Reading a minibinder's interface with a DJ-1/PfpI family protein

The starting design is a 64-residue minibinder that lays two helices against its target, a DJ-1/PfpI family protein from Bacillaceae.

Target sequence: MKAGIFLYHHFSEYELSVVLSVLKQGKQDIETIGLSGDPVVGEAGLKCIPTKTIDQINVDELNCLILPGCDDIGHLKEEAQLFKFIGQVVERNAMVAAISSAPFLLAKAGSLKSQRYTVGFTKEQRDFIGVFNETNYIDAPLVKEGRILTAKGPYFIDFGIQLGKMLELDFDSNWYR

Starting design: GRLTRRERKTTEFMIEVLTKQISDLENSGDDSDEARDYLARARAYRAELQQAVAESDAEEAAAQ

Co-folded model of the target and the binder:
């Protein structure tokens, strides 16, 4: 079983920092997943080559999918194959963790209709973006409901720690204090 | 006032969202009261955000 990490142009590298460290401590195998075979460049300039595309992933091989955010998440808004893939992961009972603006991707996939969540958008932004169920929004650093974890960007440390706990990994959370 | 780099990018994203939604609704032919109210609110918010960007640009230019 592998932890899938979705990488896309302009992803916020820092939001993955503690997640990656927790996964390494827990000896959790990682699969980096892209939209295409092309390299992607994060918002801080880190050049990454995803190991597989979403077309090449067997969702039954994933124990989780991790979705980092970015400041300009709208460039993904028309990626229908991405939203279908996310929906398949949720349907297969894998864990999904989304941080900052990335819960937008869960909402576009239809995976937040009945789930409580948080996201790095203001109420006015959520209203006009138009994909969020406002009655389920929780103004908290992190929201865990079932197999879905959502978090605001500044809480990337707790995001990684909580994901490690949900995956039952053996790691030292004191390392990040 | 000035926008931080992060605030600036989020503001630009929202301007794009609003612009697309305004265009889609204008092109839909929907002239209901609900559509007109939505357009008015979307246009006002976009104007507010565009003004914030313009003010930030002016402050950056003045500081040079």
């Amino acid at each position: 079983m592998k932890a899938g990490i979705f990488l896309y142009h302009h992803f916020s590298e820092y939001e993955l920092s503690v997640v990656l460290s927790v996964l390494k401590q827990g000896k959790q195998d990682i699969e980096t997943i892209g939209l295409s075979g092309d390299p992607v460049v994060g918002e801080a300039g880190l050049k990454c080559i995803p190991t597989k595309t979403i077309d090449q992933i067997n969702v039954d091989e994933l124990n989780c999918l991790i979705l980092p955010g970015c400041d300009d998440i709208g460039h993904l808004k028309e990626e229908a194959q991405l939203f279908k893939f996310i929906g398949q992961v949720v349907e297969r009972n894998a864990m999904v963790a989304a941080i900052s603006s990335a819960p937008f991707l869960l909402a576009k996939a239809g995976s937040l209709k009945s789930q409580r969540y948080t996201v790095g958008f203001t109420k006015e932004q959520r209203d006009f973006i138009g994909v969020f169920n406002e009655t389920n929004y929780i103004d908290a650093p992190l929201v865990k409901e079932g197999r879905i974890l959502t978090a605001k960007g500044p809480y990337f440390i707790d995001f990684g720690i909580q994901l490690g706990k949900m995956l039952e990994l053996d790691f030292d959370s004191n390392w990040y204090r | 006032g000035r926008l931080t780099r992060r605030e600036r990018k989020t503001t630009e994203f929202m301007i794009e969202v609003l612009t697309k939604q305004i265009s889609d609704l204008e092109n839909s032919g929907d002239d209901s009261d609900e559509a007109r109210d939505y357009l008015a609110r979307a246009r006002a918010y976009r104007a507010e955000l565009q003004q914030a960007v313009a003010e930030s640009d002016a402050e950056e230019a003045a500081a040079q």

On the binder's first helix, R6 and K9 meet target D71, while F13 sits among target I73, G74, F121 and I129. Binder L18, with Y38, A42 and Y45 from the second helix, surrounds target F128. Every structure and binding outcome here is a computed prediction, with no measurement behind it. Each step makes one substitution in the baseline, the best design so far.

Binder R41, on the second helix, only grazes target F128. What does the broad ring of R41W do there?

Prediction: The substitution is expected to impair binding, and R41 stays. No reliable bound arrangement emerges, so poor accommodation of the rigid ring is only a guess.

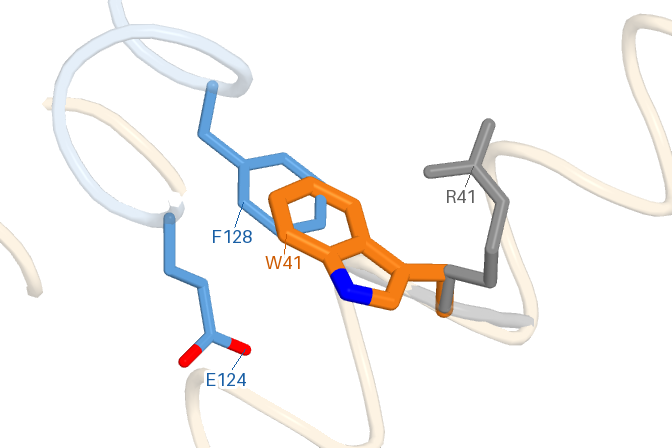
R41W laid onto the baseline's pose, with the old side chain gray, the new one orange, and target E124 and F128 blue. Dashes in these pictures mark polar contacts in a single prediction; only those that persist from model to model count as bonds in the text.

Binder Y38, on the same helix, rests against target F128. What follows when Y38M trades its ring for a flexible chain?

Prediction: Computed binding is about unchanged, and the baseline keeps Y38. Methionine still contacts F128, suggesting that this packing needs no ring, although binder Q21 loses its hydrogen bond to the F128 backbone.

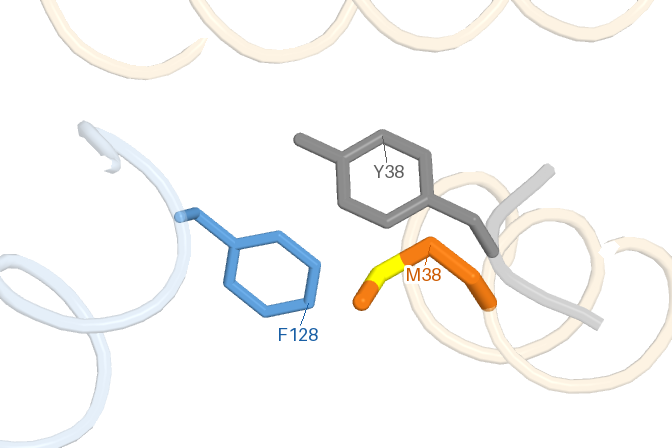
Y38M beside target F128.

Farther along, binder Y45 lies against target E124 and F128. How does Y45L fare?

Prediction: Leucine is predicted to impair binding and is set aside. The variant cannot be placed with confidence; perhaps leucine is too short to span both target residues.

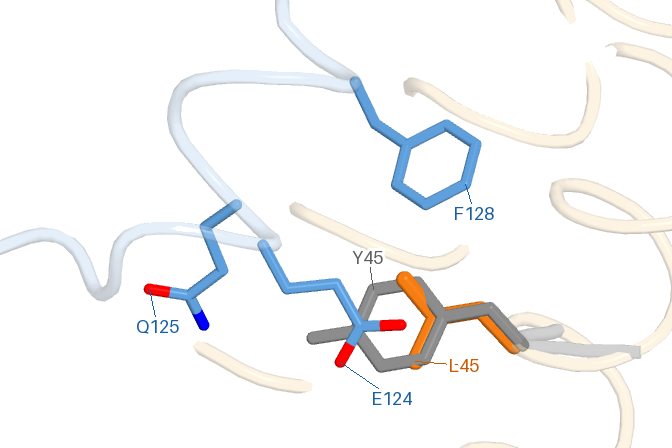
Y45L with target E124, Q125 and F128.

On the first helix, binder Q21 hydrogen-bonds to the backbone of target F128. What comes of shortening it with Q21T?

Prediction: Modelled binding improves, and T21 enters the baseline. Threonine gives up the hydrogen bond and only brushes F128, so the contacts do not explain the gain.

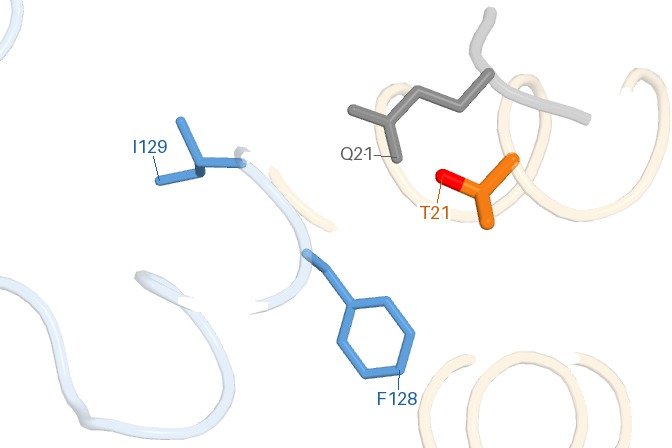
Q21T with target F128 and I129.

Binder T11, also on the first helix, has no lasting contact with the target. What happens when T11S removes its methyl group?

Prediction: This step is predicted to improve binding and is carried forward. Serine makes no steady contact either, but binder R5 gains a salt bridge to target D71 while binder R6 loses one to target E43. The effect may be indirect, through how the helix sits.

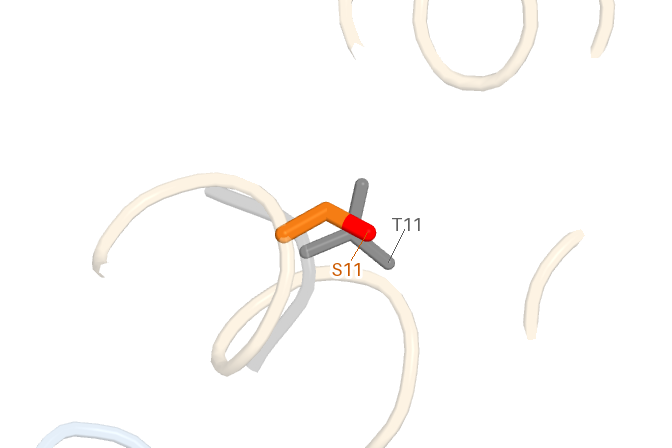
T11S, with no target residue near enough to draw.

Binder L18 presses on target F128 from the first helix. How does the unbranched chain of L18M compare?

Prediction: Methionine is expected to impair binding, so L18 remains. It still reaches F128, but may fit less snugly or cost more to hold still.

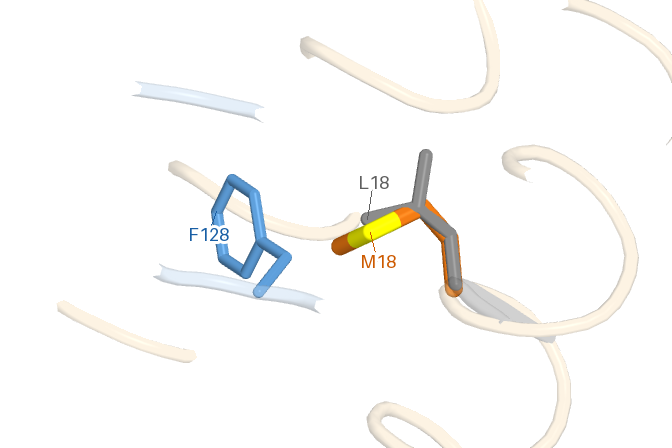
L18M beside target F128.

Binder K9, on the first helix, lies against target D71. What does K9R do, keeping the charge but changing its shape?

Prediction: Computed binding is impaired, and K9 stays. Arginine keeps the D71 contact, and binder R6 regains its salt bridge to target E43, leaving no clear explanation in the contacts.

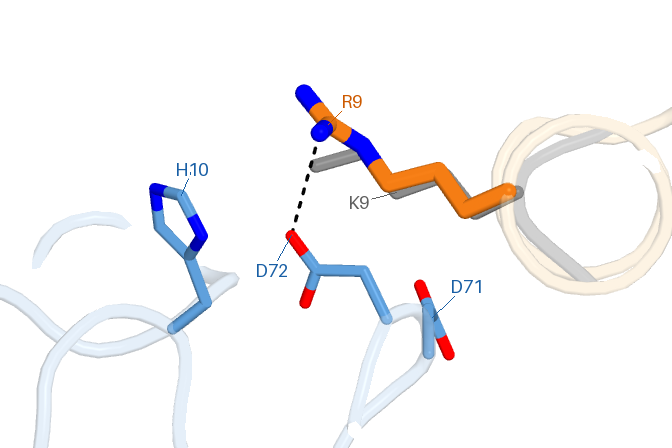
K9R with target H10, D71 and D72.

Return to binder L18 and its contact with target F128. What if L18F sets one aromatic ring beside another?

Prediction: The substitution is predicted to impair binding greatly and is dropped. No dependable pose is found. Aromatic rings can pack well together, but this space may be too tight for another.

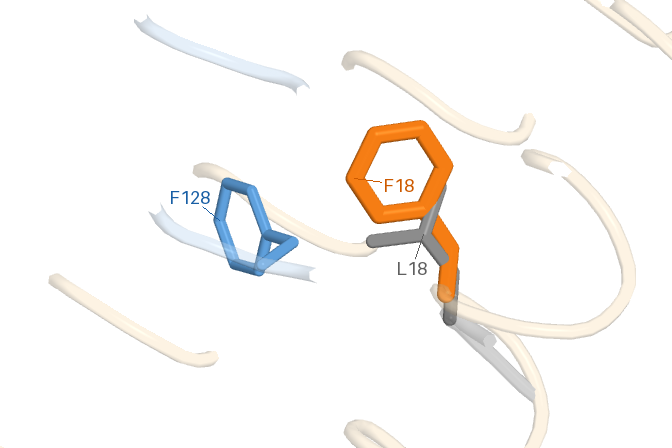
L18F beside target F128.

In the present baseline, binder R41 rests on target F128. What is the effect of R41K?

Prediction: Lysine impairs modelled binding, so R41 is retained. It hardly reaches F128, which suggests that arginine's length and flat end matter beyond its charge.

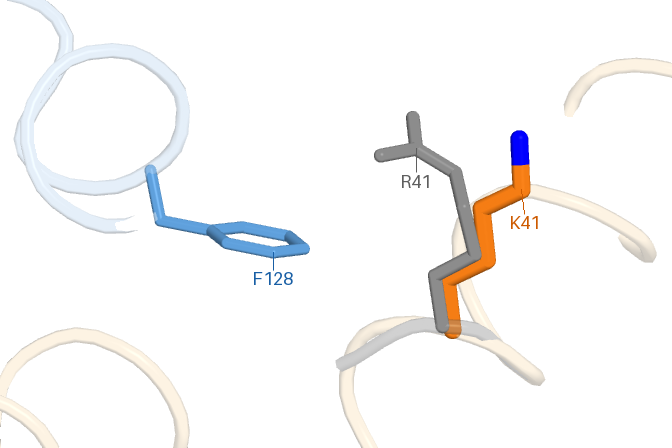
R41K beside target F128.

Binder E16, on the first helix, forms a salt bridge with target K77. Where does E16H lead?

Prediction: Histidine is expected to impair binding and is not kept. It touches and hydrogen-bonds to K77, and binder R6 picks up a salt bridge to target E43. A mostly neutral ring probably cannot replace the charge pairing with K77.

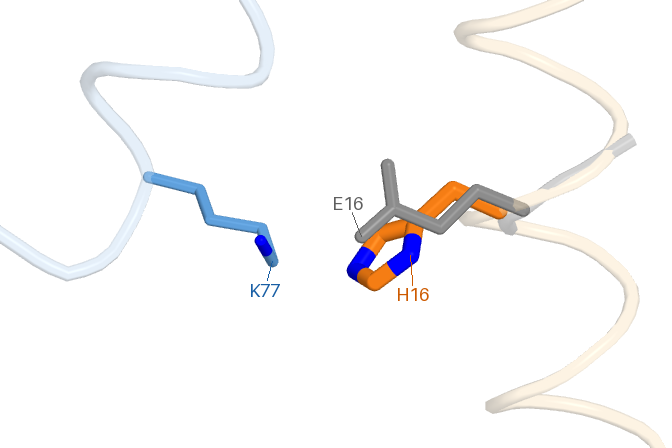
E16H beside target K77.

Early in the first helix, binder R6 lies against target D71 and forms a salt bridge with it. What does R6V do?

Prediction: Computed binding is severely impaired, and R6 stays. Valine scarcely touches D71, and the likely cost is the loss of both reach and positive charge.

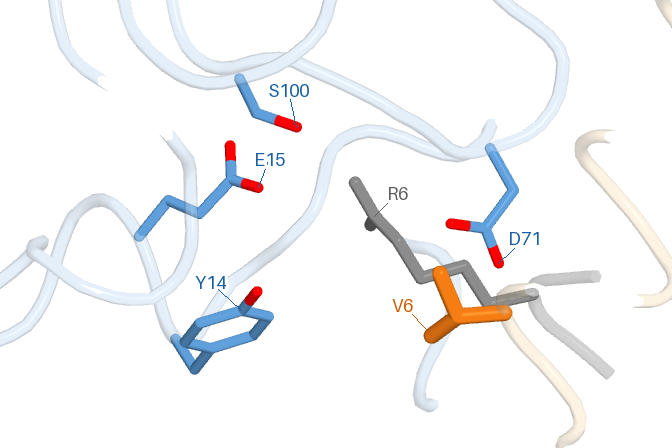
R6V with target Y14, E15, D71 and S100.

Binder S11 makes no steady target contact. How does the larger, nonpolar side chain of S11I fare?

Prediction: Isoleucine is predicted to impair binding, leaving S11 in place. It too lacks a steady contact, so the interface offers no direct explanation. Both threonine and isoleucine branch next to the backbone, which this stretch of helix may disfavor.

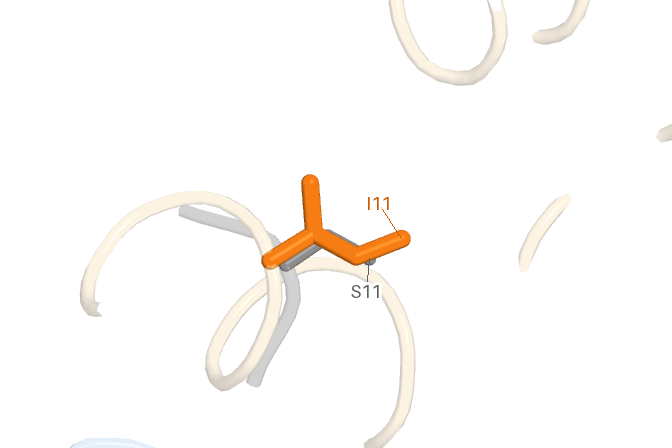
S11I, with no target residue near enough to draw.

Binder L18 offers target F128 a nonpolar surface. What happens when L18K puts a charge there?

Prediction: Modelled binding is greatly impaired, and leucine remains. The variant has no trustworthy pose; a plausible cause is the cost of taking a charged group out of water into nonpolar packing.

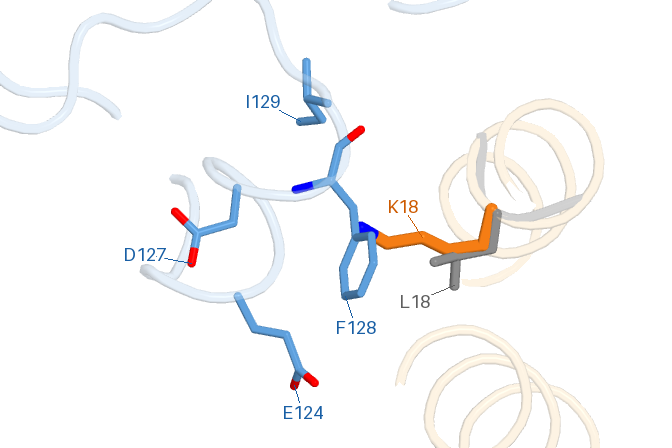
L18K laid onto the baseline's pose, with target E124, D127, F128 and I129.

Binder Y38 also rests on target F128. What happens when Y38R puts a charge there?

Prediction: Arginine is predicted to improve binding, and R38 joins the baseline. It keeps the F128 contact while adding a salt bridge to target D127 and a hydrogen bond to that residue's backbone. Binder F13 now also reaches target F104, and binder T21 settles against F128. Arginine probably suits this spot because its stem can pack while its tip pairs with the neighboring acid.

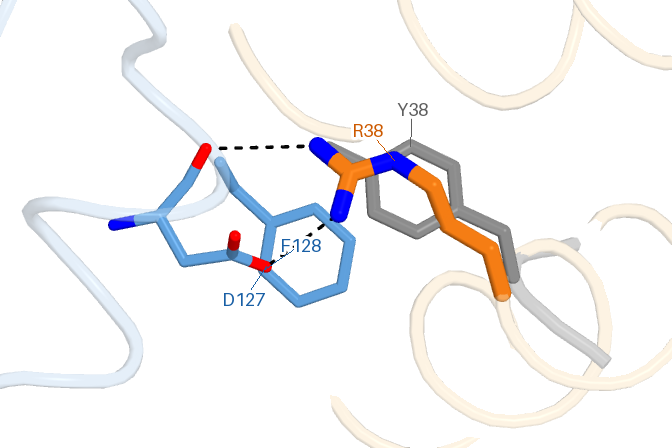
Y38R with target D127 and F128.

Binder F13 now nestles among target I73, G74, F104, F121 and I129. How does F13L, smaller but still nonpolar, compare?

Prediction: The step is expected to impair binding, so F13 stays. Leucine retains only G74 and F121, apparently leaving this hydrophobic pocket underfilled.

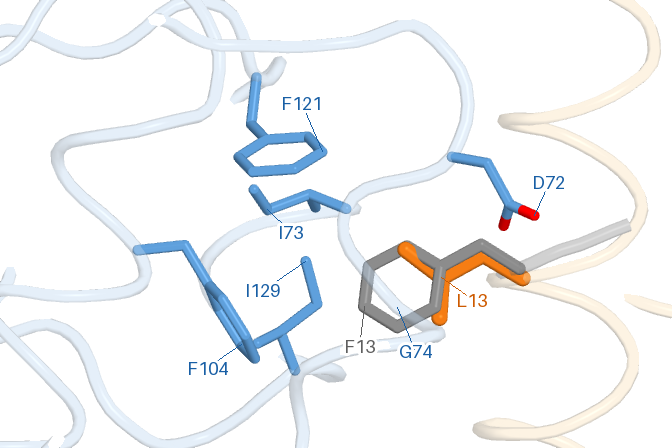
F13L with target D72, I73, G74, F104, F121 and I129.

Binder R38 pairs with target D127 and leans on target F128. What does R38W bring?

Prediction: Tryptophan sharply impairs computed binding and is discarded. It touches both residues but forms neither the salt bridge nor the hydrogen bond. Binder R5, K9 and F13 also lose their respective links to target D71, D72 and F104, suggesting a disturbance across the interface.

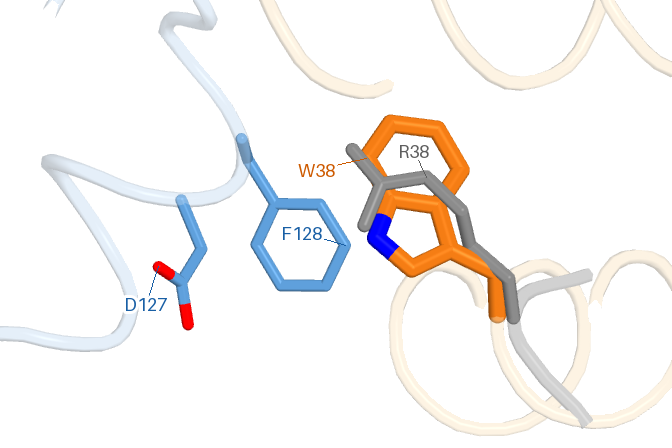
R38W with target D127 and F128.

Consider again binder F13, whose contacts run from target I73 to I129. What results from F13I?

Prediction: Isoleucine is predicted to impair binding severely, and F13 is kept. No convincing pose emerges. Like leucine it lacks the ring's reach, and its branching near the backbone may worsen the fit further.

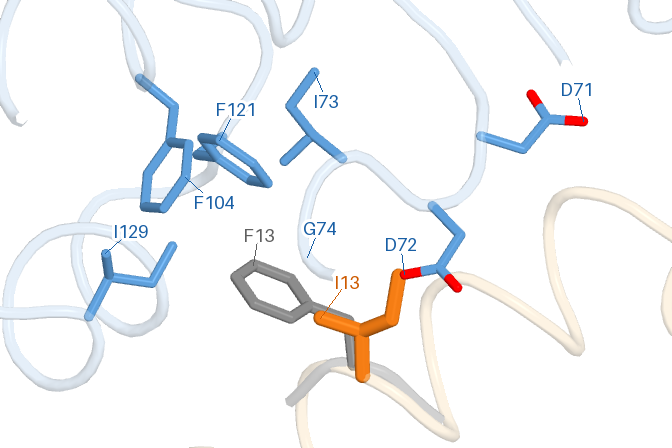
F13I laid onto the baseline's pose, with target D71, D72, I73, G74, F104, F121 and I129.

The best design overall carries T11S, Q21T and Y38R. It is predicted to bind far better than the start, with a confidently modelled interface.

Final design: GRLTRRERKTSEFMIEVLTKTISDLENSGDDSDEARDRLARARAYRAELQQAVAESDAEEAAAQ

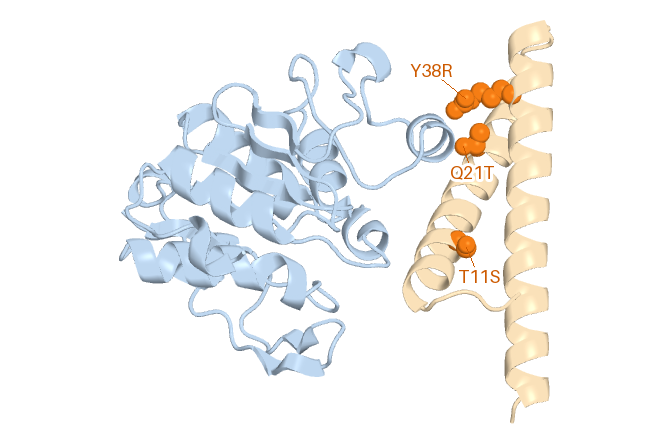
The final complex, with the target pale blue, the binder pale orange, and side chains that differ from the start as orange spheres.

What, then, does this target want? The predictions favor phenylalanine at binder position 13, filling the pocket lined by target I73, F104, F121 and I129. Around target F128 they favor binder L18, T21 and Y45. They also favor complementary charges: binder R5 and R6 at target D71 with K9 alongside, binder E16 at target K77, and binder R38 and R41 at target D127. Away from direct contact, a small serine is preferred at binder position 11.

The predictions argue against shrinking binder F13 or Y45, putting bulk, charge or extra flexibility at position 18, and removing the charges at 6, 16 or 38. Even with charge preserved, shape appears to count, with lysine preferred at binder position 9 and arginine at 41.